User: What is the target, and where does the binder sit?

Expert: It is a bacterial response regulator, possibly just one domain of it. The binder, a nanobody, covers a largely acidic site spanning helices, a strand and loops. Every structure and binding outcome here is computed, not measured.

User: Here is the target: MSEQPIDQPNDPSLKQPISIVLIEDNPTDAELTIRALRRGRIGNNIQLLQDGAEALDFLFCRGEYTHRSMRNQPKVILLDLKLPRVSGLEVLRELKSDPRTQMIQLWC

And the starting nanobody, numbered sequentially rather than by an antibody scheme: QVQLQESGGGLVQAGGSLRLSCAASGRTDLVLTVGWFRQAPGKEREFVAAIVLSGGSTKYVDSVKGRFTISRDNSKNTVYLEMNSLKPEDTAVYYCGARLGSLAYAYLPERYNYWGQGTQVTVSS

Backbone model:
């Protein structure tokens, strides 16, 4: 098993793999989805991202997320295609066009 | 649905102090971050401070650092803004907002899902 990710400014013991990234701008839908995932015991580490621009920053370790490593990616992304500012289709195109992210399991 | 209600505003002399409260009700268990914003007449709503409810991490706009303190009491579903050394330029309607996301980009008002109605703070010289 590899060592802690480099460039972690925080406690290395806080390496928590993200199992699911949920990209959903509607708070009611996000809450319902998170509760459904918890009820099914699917992942304790769900990362909610509420718009496409923040989602790209998170997944590509940009902006406020430069501390993240491209090696710490979720197993599954749940993507709402109807997102404000950066649409879900734009997120989808970016993820599929980069070899570092194109193989992540994506559910729309 | 989350409802937010601000309280604690009022009129105060320059150099004075106020403590604002933001009480949350409804389905609050997924709210991760609460922020305070303010809006003076003719200006856009600007970021003041934010706090992550679970760990207590905070962020402040530079103009209030050292004067304002954001805190939370999770048992009361309430976030506070302690405002000290108030200046006339702090005069505004103060709003609390709640978001399901973390502290990243918490300074952007469009990243907040729920808002209170606001409480007026007026600082006279």
């Amino acid at each position: 098993m590899s060592e802690q990710p480099i460039d972690q400014p925080n406690d290395p013991s806080l390496k928590q793999p993200i199992s699911i990234v949920l990209i959903e701008d509607n708070p009611t839908d996000a809450e319902l989805t998170i509760r459904a995932l918890r009820r099914g015991r699917i992942g304790n580490n769900i990362q909610l991202l509420q718009d496409g621009a923040e989602a790209l920053d998170f997944l590509f370790c940009r902006g406020e997320y430069t501390h993240r490593s491209m090696r710490n990616q979720p197993k599954v992304i749940l993507l709402d295609l109807k997102l404000p500012r950066v649409s879900g289709l734009e997120v989808l195109r970016e993820l599929k066009s980069d070899p570092r992210t194109q193989m992540i399991q994506l559910w729309c | 649905q989350v409802q937010l209600q601000e309280s604690g505003g009022g009129l105060v002399q320059a150099g004075g102090s106020l403590r604002l409260s933001c009480a949350a009700s409804g389905r609050t268990d997924l709210v991760l971050t609460v922020g305070w914003f303010r809006q003076a007449p003719g200006k856009e709503r600007e970021f003041v401070a934010a706090i992550v409810l679970s760990g207590g991490s905070t962020k402040y706009v530079d103009s209030v650092k050292g004067r304002f303190t954001i805190s939370r009491d999770n048992s009361k579903n309430t976030v506070y803004l302690e405002m000290n050394s108030l200046k006339p330029e702090d005069t505004a309607v103060y709003y609390c907002g709640a978001r399901l996301g973390s502290l990243a980009y918490a300074y952007l008002p469009e990243r907040y899902n729920y808002w209170g109605q606001g409480t007026q703070v007026t600082v006279s010289s």

Each step mutates the template, meaning the best nanobody so far. Is Arg99→Tyr worth pursuing for binding?

Expert: No, it is predicted to bind worse. Arg99, in CDR3, forms a salt bridge with the target's Glu54. The variant has no reliable pose, but a rigid, neutral ring may suit this acidic patch less than a flexible cation.

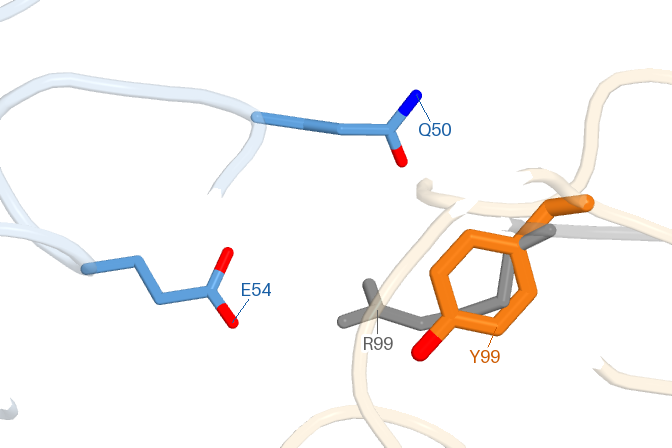
Arg99→Tyr near target Gln50 and Glu54, with the old side chain gray, the new one orange and target residues blue. Only one of the repeated predictions is pictured each time, with dashes for its possible hydrogen bonds; the text follows the consensus of the predictions, so the two can differ.

User: If Arg27→Trp, Leu30→Asn, Arg99→Lys and Tyr105→Lys were adopted, would they be worth keeping?

Expert: No, predicted binding declines. In CDR1, Arg27 sits near the target's like-charged Arg35, and Leu30 rests against its Glu31, Ile34 and Arg35. In CDR3, Tyr105 lies against target Glu54, Glu64 and Tyr65. No dependable pose emerges, and no single mutation can be blamed.

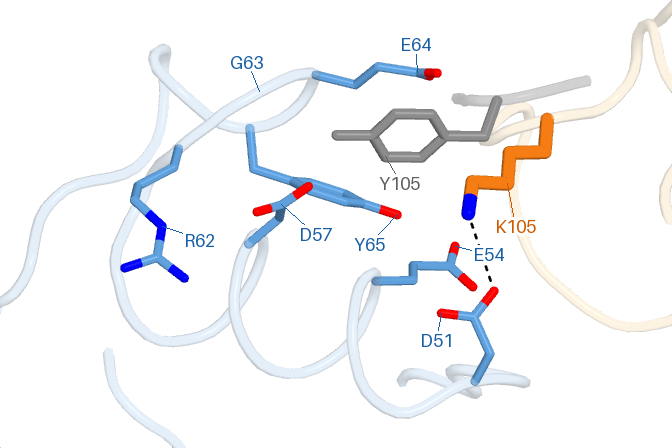
Tyr105→Lys near target Glu54, Asp57, Glu64 and Tyr65.

User: Does binding rise after Tyr105→Phe?

Expert: No, it falls sharply in the prediction. Tyr105 hydrogen-bonds to the target's Asp57 and Glu64 backbone. Phenylalanine keeps the ring but lacks the hydroxyl, and the pose becomes uncertain, suggesting that this hydrogen-bond donor anchors the loop.

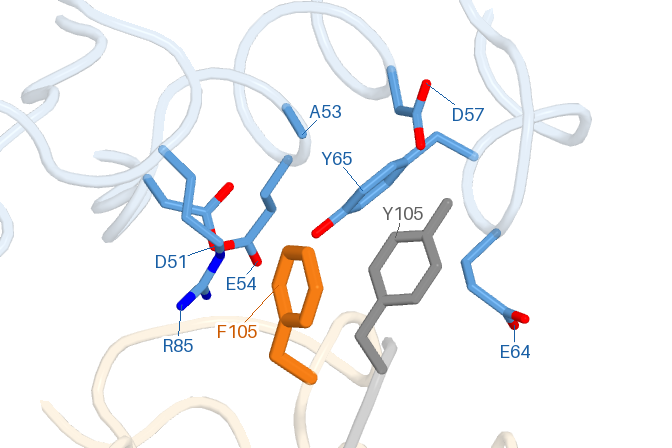
Tyr105→Phe near target Asp57, Glu64 and Tyr65.

User: Is Arg111→Gln worth pursuing?

Expert: No, weaker binding is expected. Arg111, in CDR3, makes salt bridges with the target's Asp51 and Glu54, though it also lies near target Arg85. The variant's placement is unclear, but neutral glutamine probably gives up more attraction than it relieves repulsion.

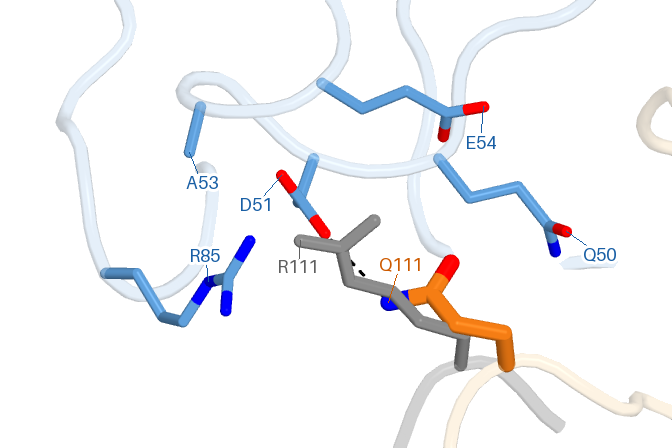
Arg111→Gln near target Asp51, Glu54 and Arg85.

User: Would Leu30→Tyr be worth keeping?

Expert: No, modelled binding declines. Leu30 fits against a target helix at Glu31, Ile34 and Arg35. Tyrosine yields no trustworthy pose; perhaps the spot prefers a compact, nonpolar side chain.

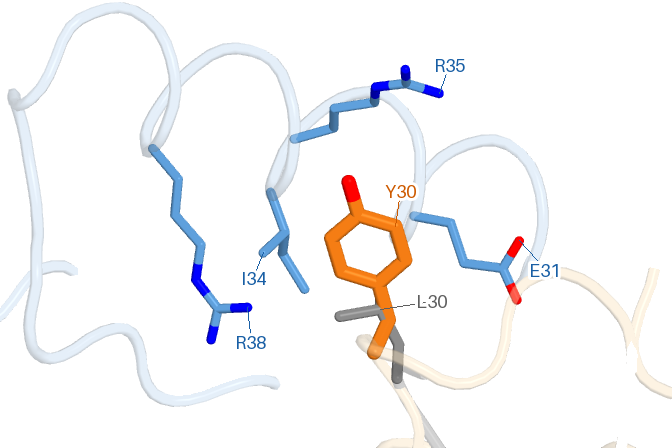
Leu30→Tyr near target Glu31, Ile34 and Arg35.

User: Does binding rise with Asp29→Gln, Gly101→Ser, Tyr105→Leu and Tyr114→Trp?

Expert: No, it is predicted to fall steeply. Asp29 pairs with the target's Arg35, Gly101 grazes its Gln50, and Tyr114 hydrogen-bonds to its Glu31. The pose is unresolved. Losing the Tyr105 hydroxyl could be enough, but the effects cannot be separated.

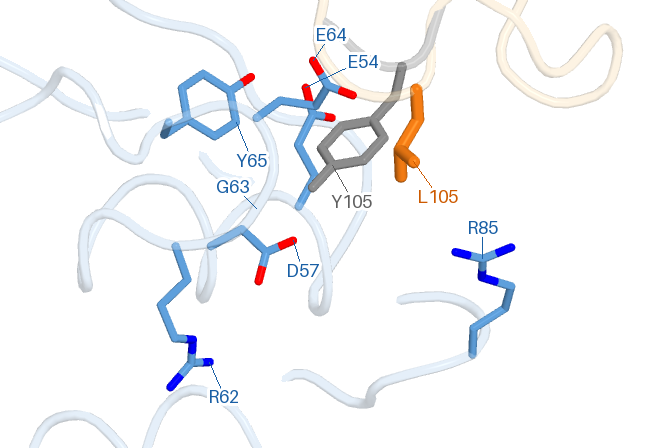
Tyr105→Leu near target Asp57, Glu64 and Tyr65.

User: Is Leu30→Lys worth pursuing?

Expert: No, it is predicted to bind far worse, with no settled pose. Lysine plausibly spoils leucine's nonpolar contact with the target's Ile34 while bringing positive charge near its Arg35 and Arg38.

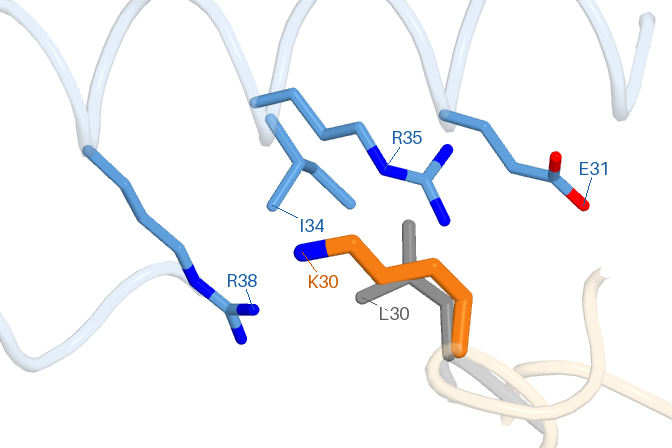
Leu30→Lys, overlaid on the template's pose, near target Ile34, Arg35 and Arg38.

User: Would Asp29→Leu, Leu100→Ile, Tyr105→Pro and Tyr107→Gly be worth keeping together?

Expert: No, computed binding declines greatly. Leu100 nestles against the target's Pro27 and Leu48, while Tyr107 only brushes its Glu64. The set removes Asp29's charge and Tyr105's ring and may reshape CDR3, but there is no firm pose or identifiable culprit.

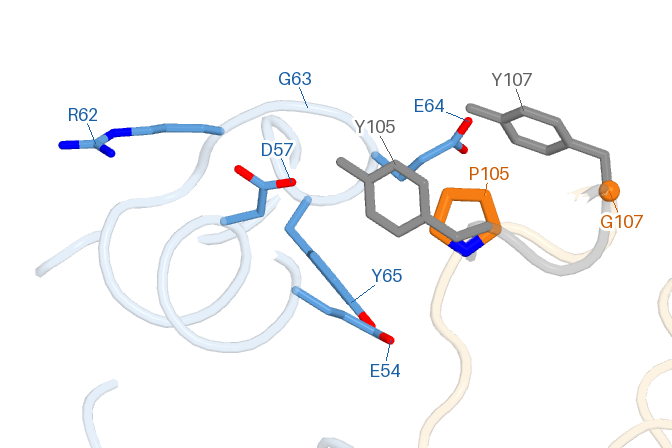
Tyr105→Pro and Tyr107→Gly, overlaid on the template's pose, near target Asp57, Glu64 and Tyr65.

User: Does binding rise after Asp29→Ser?

Expert: No, it falls in the model. Short, neutral serine cannot reproduce the salt bridge to the target's Arg35. That is the likely cost, although the variant's pose is uncertain.

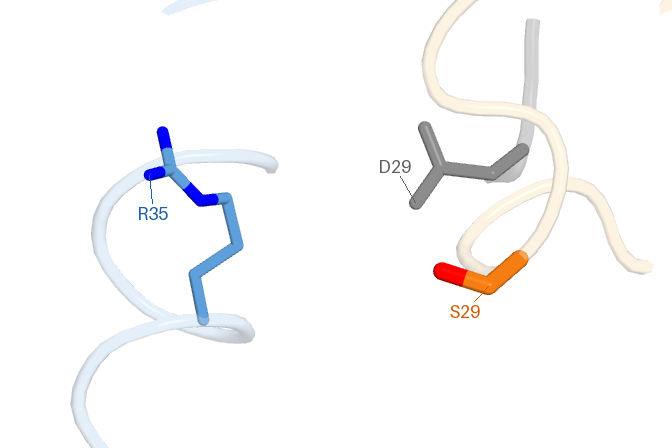
Asp29→Ser near target Arg35.

User: Is Tyr107→Ser worth pursuing?

Expert: Yes, it is predicted to bind better, and it becomes the template. Both residues merely skim the target's Glu64, but the backbone of nearby Tyr105 gains a hydrogen bond to that glutamate. Shedding a bulky ring may let CDR3 settle more favorably.

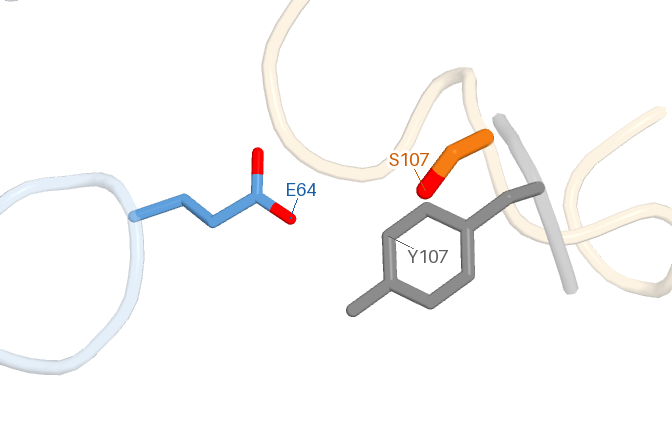
Tyr107→Ser near target Glu64.

User: Would Ala104→Gly be worth keeping?

Expert: No, predicted binding declines sharply. Ala104 presses against the target's Tyr65, and glycine leaves no convincing pose. Removing the methyl group probably costs that contact and loosens the backbone beside Tyr105.

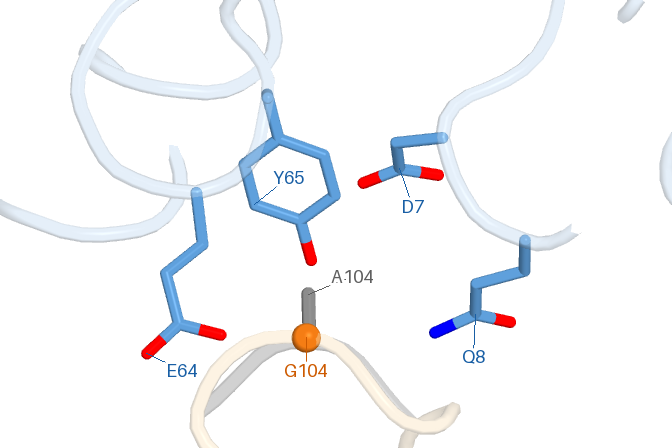
Ala104→Gly, overlaid on the template's pose, near target Glu64 and Tyr65.

User: Does binding rise after Tyr114→Val?

Expert: No, a large fall is predicted. Tyr114, at the end of CDR3, hydrogen-bonds to the target's Glu31. The variant cannot be placed reliably, but valine presumably lacks both the reach and the polar tip required.

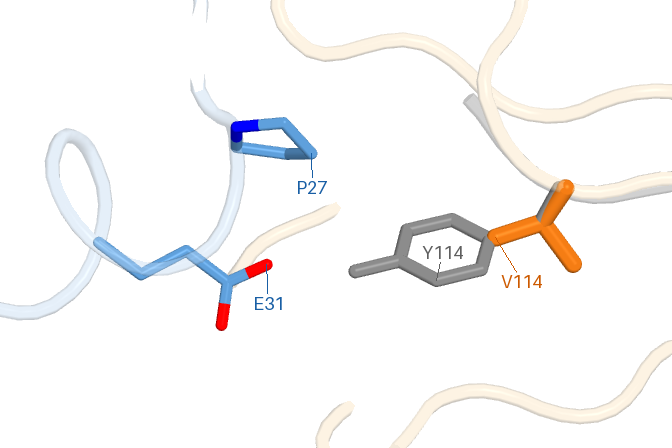
Tyr114→Val, overlaid on the template's pose, near target Pro27 and Glu31.

User: Is Arg111→Lys worth pursuing?

Expert: Yes, better binding is expected, so it joins the template. Lysine keeps the salt bridges to the target's Asp51 and Glu54. The pose shifts, and the nanobody's Asp29 gains a salt bridge with target Arg38. Given the glutamine result, charge seems essential here, and the slimmer cation may allow a better fit.

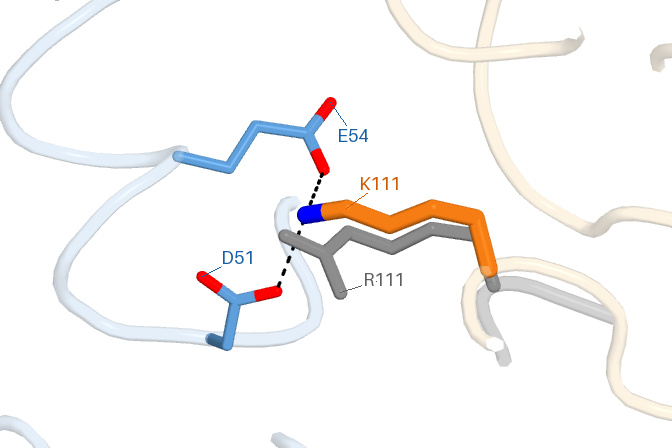
Arg111→Lys near target Asp51 and Glu54.

User: Would Leu100→Asn, Ser102→Met, Tyr105→His and Asn113→Leu be worth keeping?

Expert: No, modelled binding drops heavily. Ser102 hydrogen-bonds to the target's Tyr65, and Asn113 to its Gln50. Both turn nonpolar, while Leu100 turns polar and Tyr105 loses its hydroxyl. Any of these could contribute, and no clear pose remains to inspect.

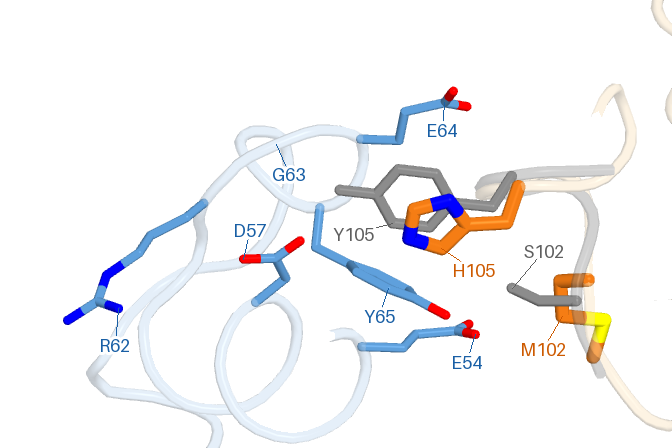
Tyr105→His and Ser102→Met, overlaid on the template's pose, near target Asp57, Glu64 and Tyr65.

User: Does binding rise with Val52→Ala, Thr58→Ala, Arg99→Lys and Gly101→Ala?

Expert: Yes, it rises in the prediction, and all four enter the template. Lys99 trades the salt bridge with target Glu54 for a hydrogen bond to target Gln50. Ala101 packs against the target's Leu48 and Gln50, where glycine hardly made contact. The two CDR2 positions, 52 and 58, have no steady contact before or after.

Elsewhere, Leu100 exchanges target Leu48 for Glu31, and the Lys111 backbone bonds to target Gln50. Asp29 loses target Arg38, and Ser102 loses its bond to target Tyr65. A closer fit around Gln50 may explain the gain, but no mutation earns the credit alone.

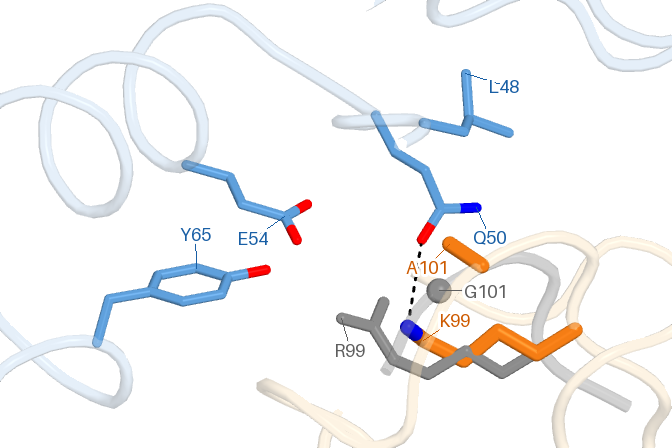
Arg99→Lys and Gly101→Ala near target Leu48, Gln50 and Glu54.

User: Is Tyr105→Trp worth pursuing?

Expert: No, it is predicted to bind far worse. Tryptophan lies against the target's Asp51 and Glu54, giving up tyrosine's hydrogen bonds to Asp57 and Glu64 and its packing on Tyr65. The nanobody's Ser102 regains its bond to Tyr65, apparently too little compensation. The larger ring seems unable to stand in for a well-placed hydroxyl.

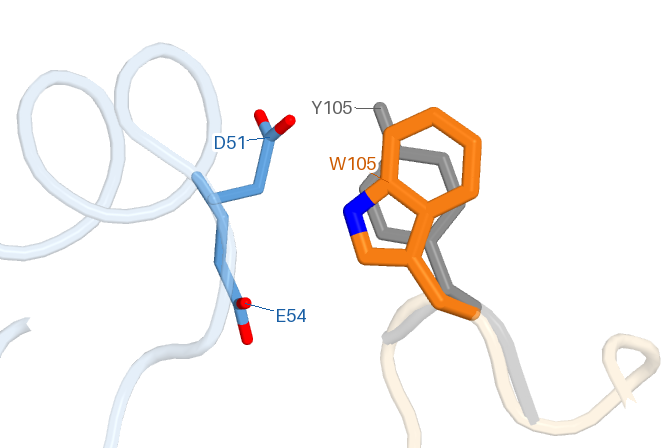
Tyr105→Trp near target Asp51 and Glu54, with the template overlaid on the new pose.

User: Would Leu32→Lys be worth keeping?

Expert: Not especially; predicted binding barely changes, so the template stays. Leu32, in CDR1, has no stable contact, and lysine only grazes the target's Ile46, probably too lightly to matter.

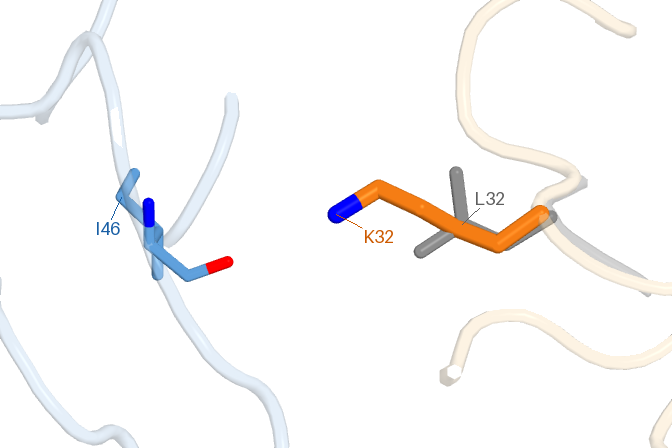
Leu32→Lys near target Ile46.

User: Does binding rise with Leu32→Lys, Ala52→Asp, Lys99→Arg and Ser102→Asn?

Expert: No, computed binding falls steeply, and the pose becomes unreliable. Lys99 bonds to the target's Gln50, Ser102 lightly touches its Gln47 and Tyr65, and Ala52 has no lasting contact. Leu32→Lys is neutral alone, which points toward the other mutations or the combination, but the contacts don't settle it.

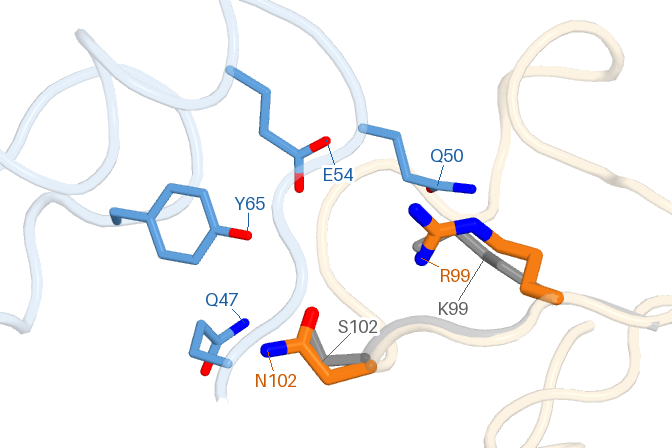
Lys99→Arg and Ser102→Asn, overlaid on the template's pose, near target Gln47, Gln50 and Tyr65.

User: Which design is best overall?

Expert: The one carrying Val52→Ala, Thr58→Ala, Arg99→Lys, Gly101→Ala, Tyr107→Ser and Arg111→Lys. It is predicted to bind far better than the start, with moderate confidence in its interface.

Its sequence is: QVQLQESGGGLVQAGGSLRLSCAASGRTDLVLTVGWFRQAPGKEREFVAAIALSGGSAKYVDSVKGRFTISRDNSKNTVYLEMNSLKPEDTAVYYCGAKLASLAYASLPEKYNYWGQGTQVTVSS

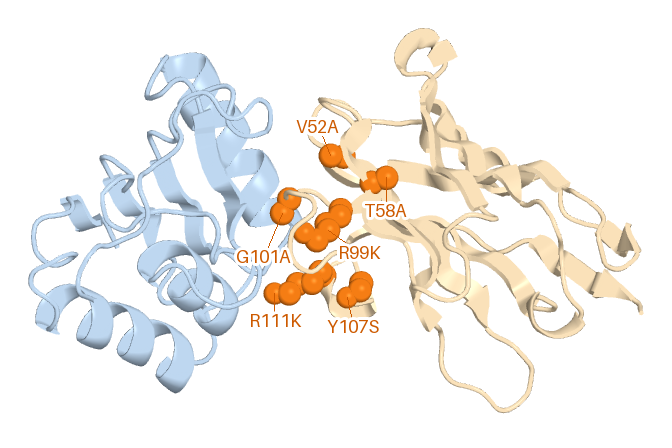
The final complex, with the target pale blue, the nanobody pale orange and the mutated side chains as orange spheres.

User: So what does this target want from a binder?

Expert: In CDR3, the predictions favor tyrosine at 105 for the target's Asp57 and Glu64, alanine at 104 against its Tyr65, and tyrosine at 114 for its Glu31. They favor a cation at 111, preferably lysine, for target Asp51 and Glu54, and serine over tyrosine at 107. Lys99 and Ala101 suit the surface around target Gln50, though their support comes only as part of a group. The best model also has Leu100 against target Pro27 and Lys59 paired with target Glu64.

In CDR1, they favor an acid at 29 for the target's Arg35 and leucine at 30 against its Ile34. They argue against replacing Tyr105 even with another aromatic, neutralizing position 29 or 111, trimming Ala104 or Tyr114, and placing tyrosine at 99 or a bulky or positive side chain at 30.